# Reading a nanobody's interface with an acyl carrier protein

The starting design is a 123-residue nanobody (VHH) with no reliably predicted way of sitting on its target, an acyl carrier protein from Lactobacillales. All structures and binding changes here come from computation, not from laboratory measurement.

Target sequence: MLPTNTTVEIVSQLLVERFGVDENKVGNDLVFSRDLGADSLDIIEVVMQLEDKFEIRIADDDLENIQTMGDLVRIIDHEVASK

Starting nanobody: ELQLVESGGGLVQAGGSLTVSCAASGFTSSIYGMGWSRQAPGKERELVAAILGLRYTYYADTVKGRFTISRDNAKNTLYLQMNSLKPEDTAMYYCAAGLYDPGRRRFSDIDYWGQGTQVTVSG

In silico complex, binder last:
Amino acid sequence: MLPTNTTVEIVSQLLVERFGVDENKVGNDLVFSRDLGADSLDIIEVVMQLEDKFEIRIADDDLENIQTMGDLVRIIDHEVASK
Amino acid sequence: ELQLVESGGGLVQAGGSLTVSCAASGFTSSIYGMGWSRQAPGKERELVAAILGLRYTYYADTVKGRFTISRDNAKNTLYLQMNSLKPEDTAMYYCAAGLYDPGRRRFSDIDYWGQGTQVTVSG
Repeated sequence: MLPTNTTVEIVSQLLVERFGVDENKVGNDLVFSRDLGADSLDIIEVVMQLEDKFEIRIADDDLENIQTMGDLVRIIDHEVASK
Repeated sequence: ELQLVESGGGLVQAGGSLTVSCAASGFTSSIYGMGWSRQAPGKERELVAAILGLRYTYYADTVKGRFTISRDNAKNTLYLQMNSLKPEDTAMYYCAAGLYDPGRRRFSDIDYWGQGTQVTVSG
């Protein structure tokens, strides 16, 4: 069982690996477009990878509202708790 | 083995419409996504549109609002409806498919490509 603190760690490692950014610059305040240059394809693929990792489904409405790493972590924690 | 066969390319006038198709055979349940890439002479291949994870669609900004990707699962066929075509859309259009890779899911790691179908827009 993954505690909620590991959500941040898992998302952080994925963003570091995918975007090649410093671990020290990854955190809940990170803005995907501004800080990573992420486009809509990047966000879709990150979400799909996290859906598989956590065995969850992120609703389309929530997907449209993802702007920061914190948004993503919050949505994942909510979906994991609702399983 | 997964095989992708494109068809439907041709010559059209600017402002016209064209639909290209990609017939897939040897299809497996492990397909991560399917999409269309294009390559114009002297340019790098660019992803134009994709269907990822059975429900997410992606369009490049240069084609958004003009192109529509769709898939007929019964026929294992991927379509790209291209409207309001511009000379800049002239390219070889490739159907692509990516399989799930344990631990990674990136459409840019495409394992299968078709031979391409030429679309030429005169204007």

Residues are numbered sequentially along each chain, not by an antibody scheme. Each variant is built on, and compared with, the best design so far, called the reference.

## 1. Position 53

Is predicted binding lower or higher with arginine in place of Gly53, in the binder's CDR2 loop? Higher. The nanobody now takes a definite pose, in which Arg53 forms salt bridges with the target's Glu51 and Asp52, lies against Met48 and hydrogen-bonds to its backbone. A long, positive side chain plausibly anchors the loop on this acidic helix, as glycine cannot. This variant becomes the reference.

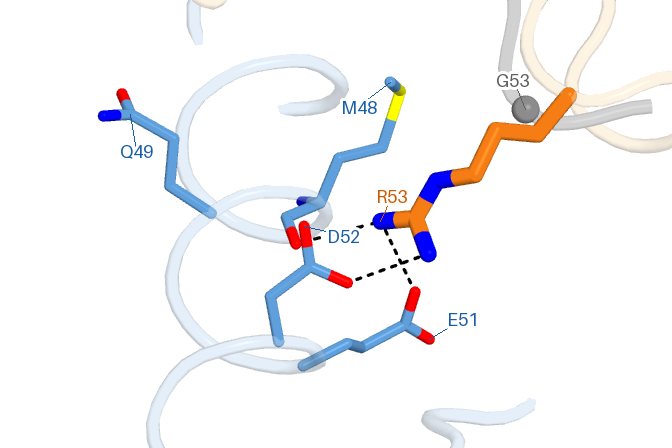
Arginine (orange) in place of Gly53 (gray), with the target's Met48, Gln49, Glu51 and Asp52 in blue. Only one of the repeated predictions is pictured each time, with dashes for its possible hydrogen bonds; the text goes by what most predictions agree on, which may be fewer bonds.

## 2. Positions 53 and 56

Which way does modelled binding move with valine in place of Arg53 and phenylalanine in place of Tyr56, both in CDR2? Sharply downward, and the pose becomes uncertain. Valine cannot make arginine's salt bridges. Tyr56 rests on the target's Ile44, Met48 and Leu63 and hydrogen-bonds to Glu51, a bond for which phenylalanine lacks the hydroxyl. Either loss could be responsible, and the reference stays.

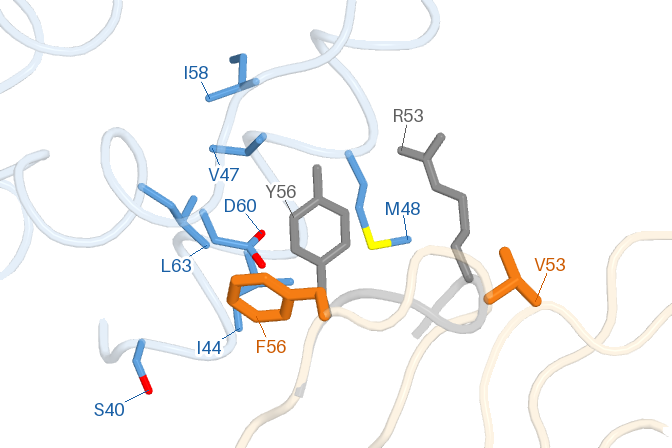
Valine in place of Arg53 and phenylalanine in place of Tyr56, laid onto the reference pose near the target's Ile44, Met48 and Leu63.

## 3. Positions 53 and 106

Is lysine in place of Arg53, with tyrosine in place of Arg106 in CDR3, predicted to be beneficial, detrimental or neutral? Detrimental. No dependable pose emerges. Lysine keeps the charge but lacks arginine's broad hydrogen-bonding tip. Arg106 lies against the target's Arg18, and any relief from separating those like charges is not enough. Neither mutation is kept.

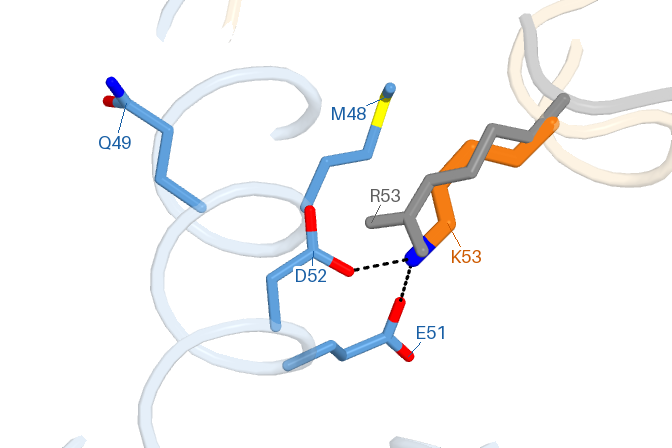
Lysine in place of Arg53, beside the target's Met48, Glu51 and Asp52.

## 4. Positions 100 and 108

With glutamate in place of Tyr100 and threonine in place of Ser108, both in CDR3, is the nanobody expected to be a stronger or weaker binder? Much stronger. The mutated residues do not explain it: position 100 has no consistent contact before or after, and position 108 merely goes from grazing the target's Glu45 to grazing Leu41.

Elsewhere, the binder's Tyr32 and Leu52 engage the target's Glu45, and Arg106 hydrogen-bonds to the backbone of the target's Arg18. Arg53 and Arg105 lose salt bridges to the target's Glu51 and Asp52, respectively. The loop may be settling differently. Both mutations carry forward.

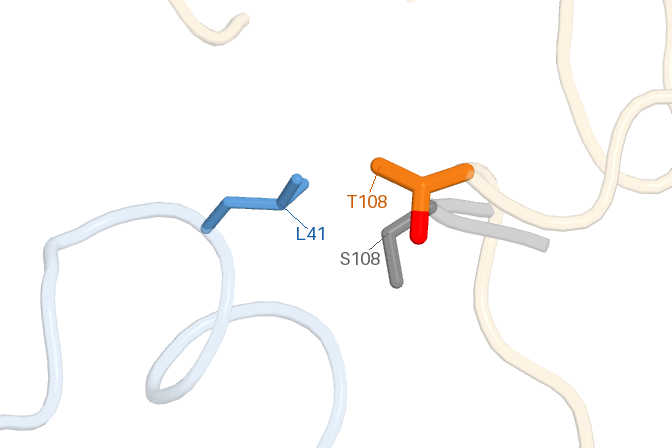
Threonine in place of Ser108, beside the target's Leu41.

## 5. Positions 56 and 101

Which direction does computed affinity take with histidine in place of Tyr56 and serine in place of Asp101 in CDR3? Upward. Histidine gives up the target's Leu63 and the backbone of Ile58, but keeps Ile44 and Met48 and hydrogen-bonds to both Glu51 and Asp60. The binder's Thr57 also gains hydrogen bonds to Asp60, perhaps because the smaller ring lets it approach. Position 101 makes no lasting contact, though it may contribute indirectly. Both mutations join the reference.

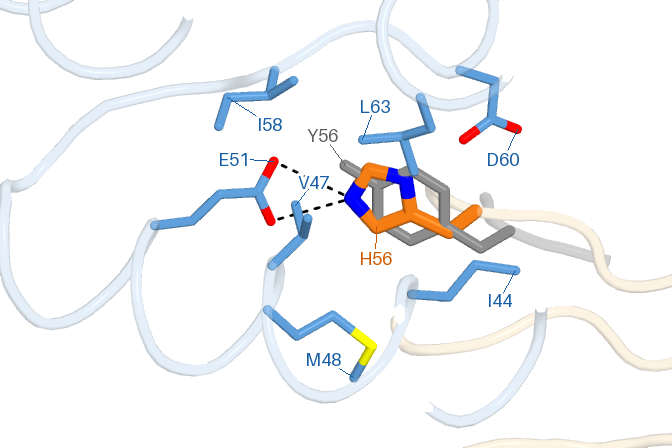
Histidine in place of Tyr56, among the target's Ile44, Met48, Glu51 and Asp60.

## 6. Position 108

Is predicted binding lower or higher with tryptophan in place of Thr108? Lower. Threonine only brushes the target's Leu41, whereas tryptophan packs against it, so the contacts alone do not explain the drop. The bulky ring may be awkward for CDR3 to accommodate. Thr108 stays.

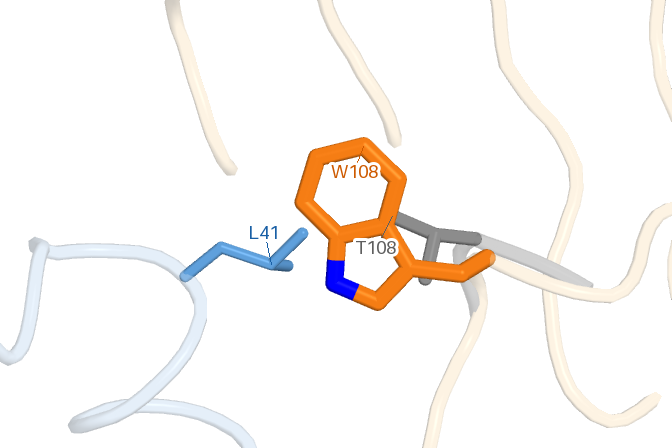
Tryptophan in place of Thr108, beside the target's Leu41.

## 7. Position 56

Where does modelled binding go with arginine in place of His56? Far downward. Arginine looks attractive, forming salt bridges with the target's Glu51 and Asp60 where histidine makes hydrogen bonds. But the binder's Thr57 loses its bonds to Asp60, and Arg55 comes away from the target's Arg57. The longer side chain seems to gain its contacts at its neighbors' expense, and His56 remains.

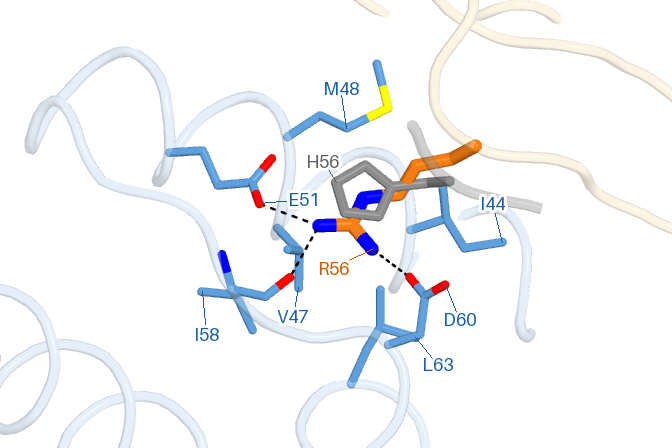
Arginine in place of His56, among the target's Met48, Glu51, Ile58 and Asp60.

## 8. Positions 58 and 106

Does the prediction make threonine in place of both Tyr58, in CDR2, and Arg106 beneficial, detrimental or neutral? Strongly detrimental. Tyr58 covers the target's Ser40 and Leu41, while Thr58 touches Leu41 and Ile44. Thr106 hydrogen-bonds to the target's Glu45 but forfeits the Asp42 salt bridge and the contacts with Arg18. A new bond from the binder's Lys64 to the target's Ser40 apparently cannot compensate. The pair is dropped.

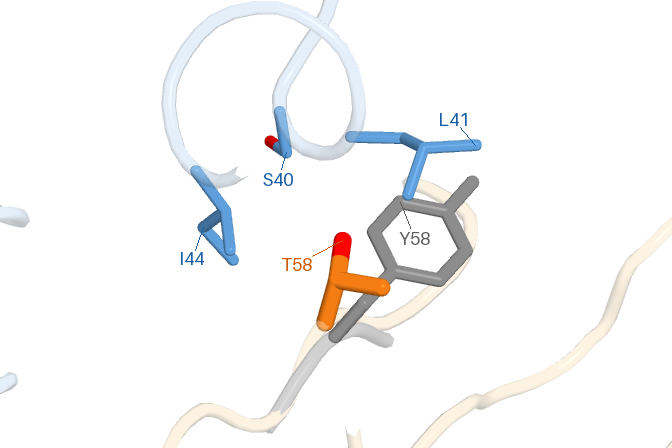
Threonine in place of Tyr58, near the target's Ser40, Leu41 and Ile44.

## 9. Position 105

Is the variant with glutamine in place of Arg105, in CDR3, a stronger or weaker predicted binder? Neither; it is about on par with the reference, which stays. Glutamine loses the salt bridge to the target's Glu17 but retains the packing on Gln49 and the hydrogen bond from its own backbone to Arg18. That salt bridge appears dispensable.

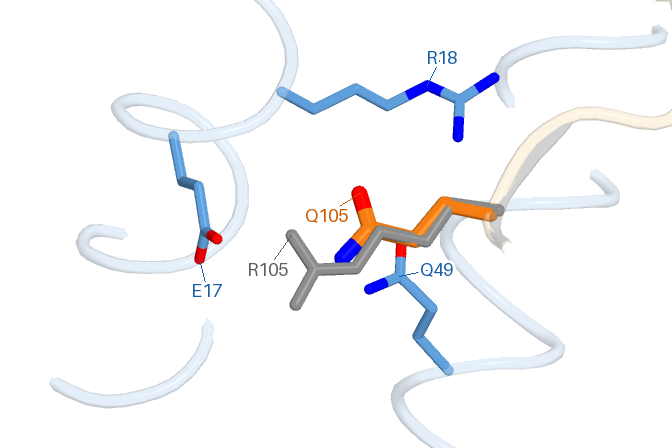
Glutamine in place of Arg105, with the target's Glu17, Arg18 and Gln49.

## 10. Positions 57 and 106

Which way does expected affinity move with isoleucine in place of Thr57, in CDR2, and tryptophan in place of Arg106? Steeply downward. Isoleucine keeps the backbone bond to the target's Asp60 but has no hydroxyl for the side-chain bond. Tryptophan leans on the target's Arg18 and Glu45, without the Asp42 salt bridge or the bond to Arg18's backbone. Hydrophobic bulk seems a poor substitute for polar contacts at one or both sites, and neither mutation is kept.

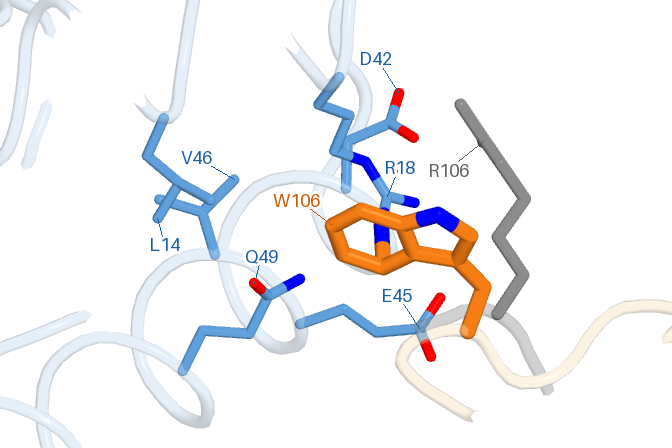
Tryptophan in place of Arg106, near the target's Arg18, Asp42 and Glu45.

## 11. Position 52

Is computed binding lower or higher with valine in place of Leu52, in CDR2? Lower. Leucine spans the target's Glu45 and Met48, while the shorter valine reaches only Met48. That loss probably outweighs the new contacts from the binder's Arg55 and His56 to the target's Asp52 and Leu63. Leu52 stays.

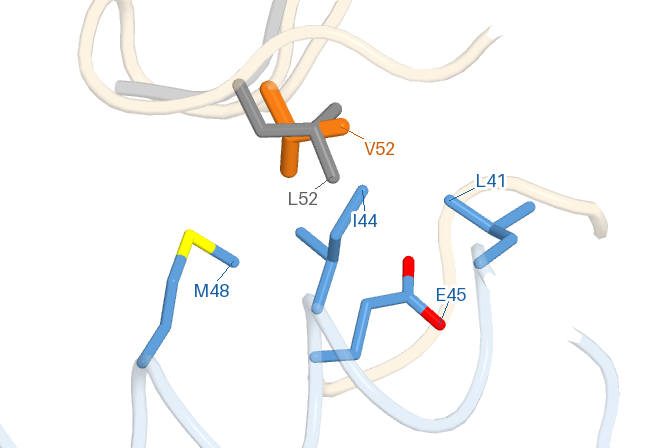
Valine in place of Leu52, near the target's Ile44, Glu45 and Met48.

## 12. Positions 56 and 98

In which direction does predicted binding move with tyrosine in place of His56 and threonine in place of Gly98, in CDR3? Downward. Tyrosine still bonds to the target's Glu51 and adds Leu63, but both it and the binder's Thr57 are left without bonds to Asp60, a likely cost. Position 98 has no stable contact either way, although replacing glycine could alter the loop. The reference is unchanged.

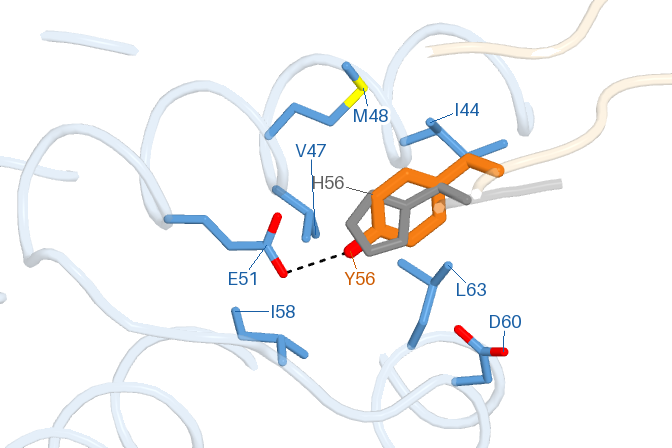
Tyrosine in place of His56, among the target's Met48, Glu51, Asp60 and Leu63.

## 13. Position 55

Is glutamine in place of Arg55, in CDR2, beneficial, detrimental or neutral for modelled binding? Neutral. Arginine forms a salt bridge with the target's Glu51 but also lies against its positive Arg57. Glutamine simply hydrogen-bonds to Glu51, so lost attraction and relieved repulsion may roughly cancel. The reference keeps Arg55.

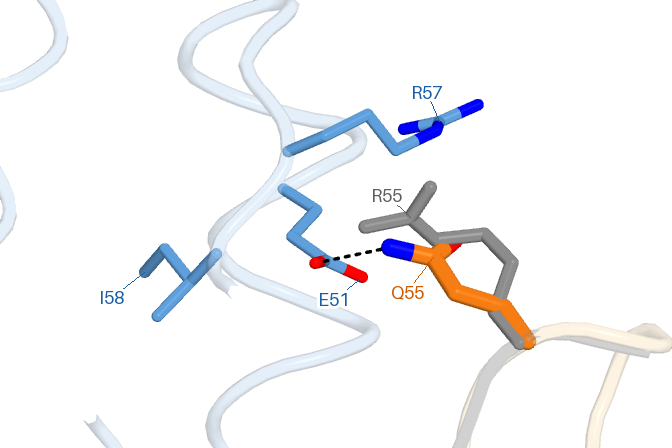
Glutamine in place of Arg55, with the target's Glu51, Arg57 and Ile58.

## 14. Positions 32 and 58

Should we expect a stronger or weaker binder with leucine in place of Tyr32, in CDR1, and glutamate in place of Tyr58? Much weaker, by the prediction, and without a trustworthy pose. Leucine cannot reproduce Tyr32's hydrogen bond to the target's Glu45. Glutamate replaces the ring over the target's Ser40 and Leu41 with a negative charge near an already acidic helix. Either could do the damage, and both are discarded.

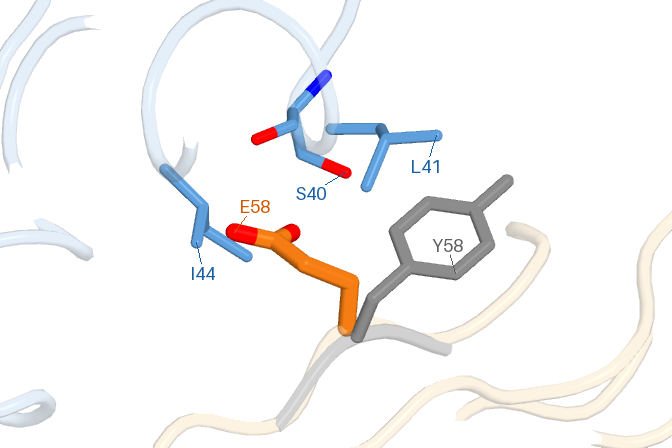
Glutamate in place of Tyr58, laid onto the reference pose near the target's Ser40, Leu41 and Ile44.

## 15. Positions 56 and 107

Where does computed affinity head with tyrosine in place of His56 and histidine in place of Phe107, in CDR3? Far downward. His107 keeps phenylalanine's backbone bond to the target's Glu45, adds a side-chain bond and packs against Leu41 and Glu45. Yet the hydrogen bonds to the target's Asp60 again vanish, and the binder's Leu52 slips off Glu45. These losses seem to dominate, though the two mutations cannot be separated. The reference stands.

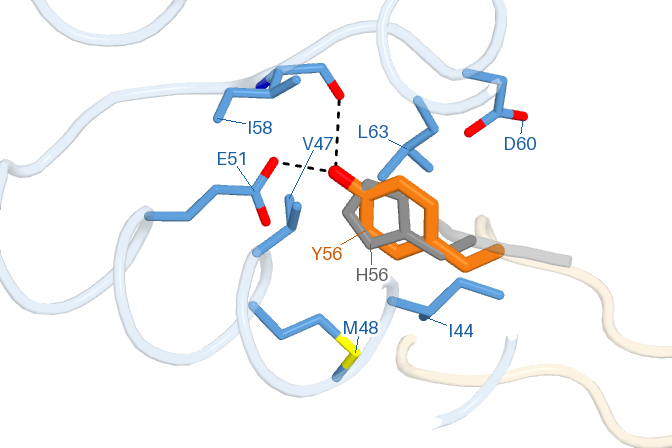
Tyrosine in place of His56, with the target's Ile44, Glu51, Ile58 and Asp60.

## 16. Positions 56 and 58

Is predicted binding lower or higher with phenylalanine in place of His56 and histidine in place of Tyr58? Much lower, and the nanobody can no longer be placed with confidence. Phenylalanine's ring cannot hydrogen-bond to the target's Glu51 or Asp60, and histidine may cover Ser40 and Leu41 less well than tyrosine. Neither carries forward.

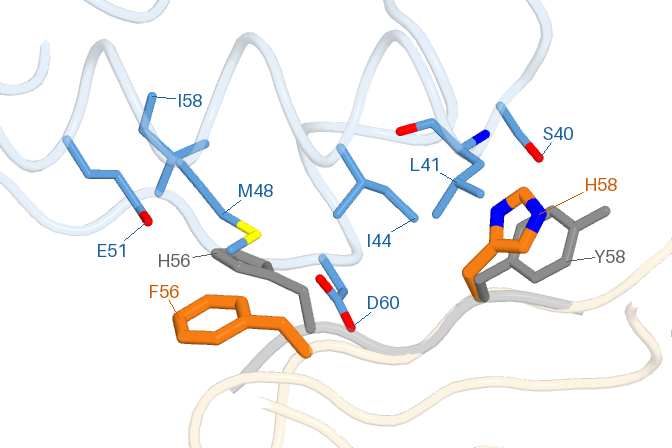
Phenylalanine in place of His56 and histidine in place of Tyr58, laid onto the reference pose near the target's Ser40, Leu41, Glu51 and Asp60.

## 17. Position 101

Which way does modelled binding shift with proline in place of Ser101? Downward. Neither residue holds a contact with the target, but proline restricts the backbone and may reshape CDR3. Consistent with that, the binder's Arg105 and Arg106 lose their hydrogen bonds with the target's Arg18, and Arg105 leaves Gln49, although Arg106 gains a salt bridge to the target's Asp39. Ser101 stays.

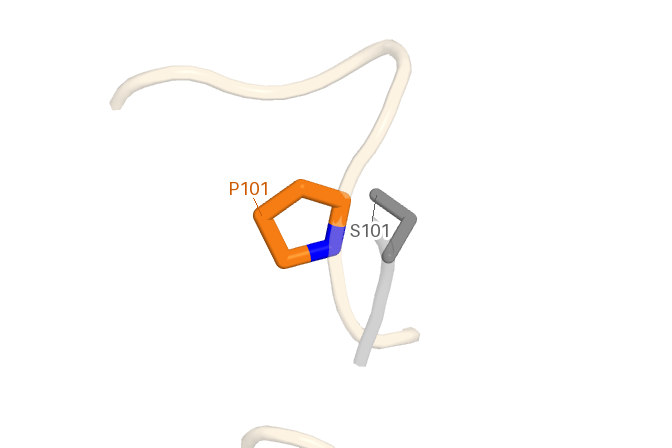
Proline in place of Ser101, with no target residue near enough to be drawn.

## What this target wants

The best design overall is variant 5, which has a confident interface and is predicted to bind far better than the start. It carries arginine in place of Gly53, histidine in place of Tyr56, glutamate in place of Tyr100, serine in place of Asp101 and threonine in place of Ser108.

Final nanobody: ELQLVESGGGLVQAGGSLTVSCAASGFTSSIYGMGWSRQAPGKERELVAAILRLRHTYYADTVKGRFTISRDNAKNTLYLQMNSLKPEDTAMYYCAAGLESPGRRRFTDIDYWGQGTQVTVSG

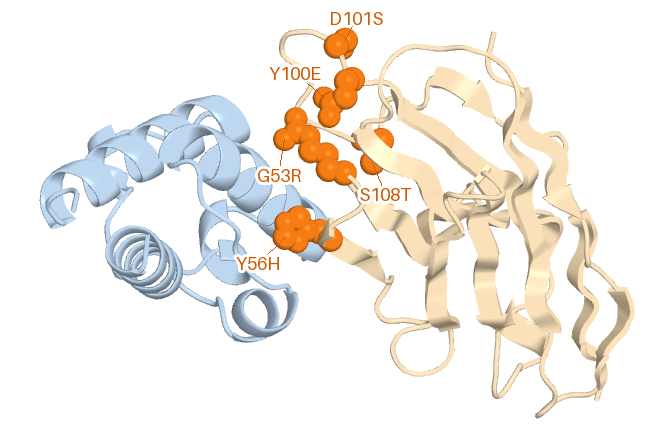
The final complex, with the target pale blue, the binder pale orange and side chains that differ from the start as orange spheres.

The predictions favor a binder that covers the target's hydrophobic Leu41, Ile44 and Met48 while pairing with the acidic residues around them. CDR2 does much of this: Leu52 supplies hydrophobic reach, Arg53 a positive charge for the target's Asp52, and Tyr58 a ring over its Ser40 and Leu41. The compact, polar His56 bonds to the target's Glu51 and Asp60, with the binder's Thr57 also holding Asp60. From the other loops, Tyr32 and the backbone of Phe107 bond to the target's Glu45, while Arg106 links its Asp42 and Arg18. Glu100 and Thr108 are favored as a pair despite little direct contact, and positions 55 and 105 each tolerate glutamine.

The predictions disfavor larger residues at 56, valine at 52, tryptophan at 108 and proline at 101. Replacing Arg53, Tyr58 or Arg106 also fares poorly, though always alongside another mutation. Above all, they argue against adding a contact at one position when it costs the hydrogen bonds of its neighbors.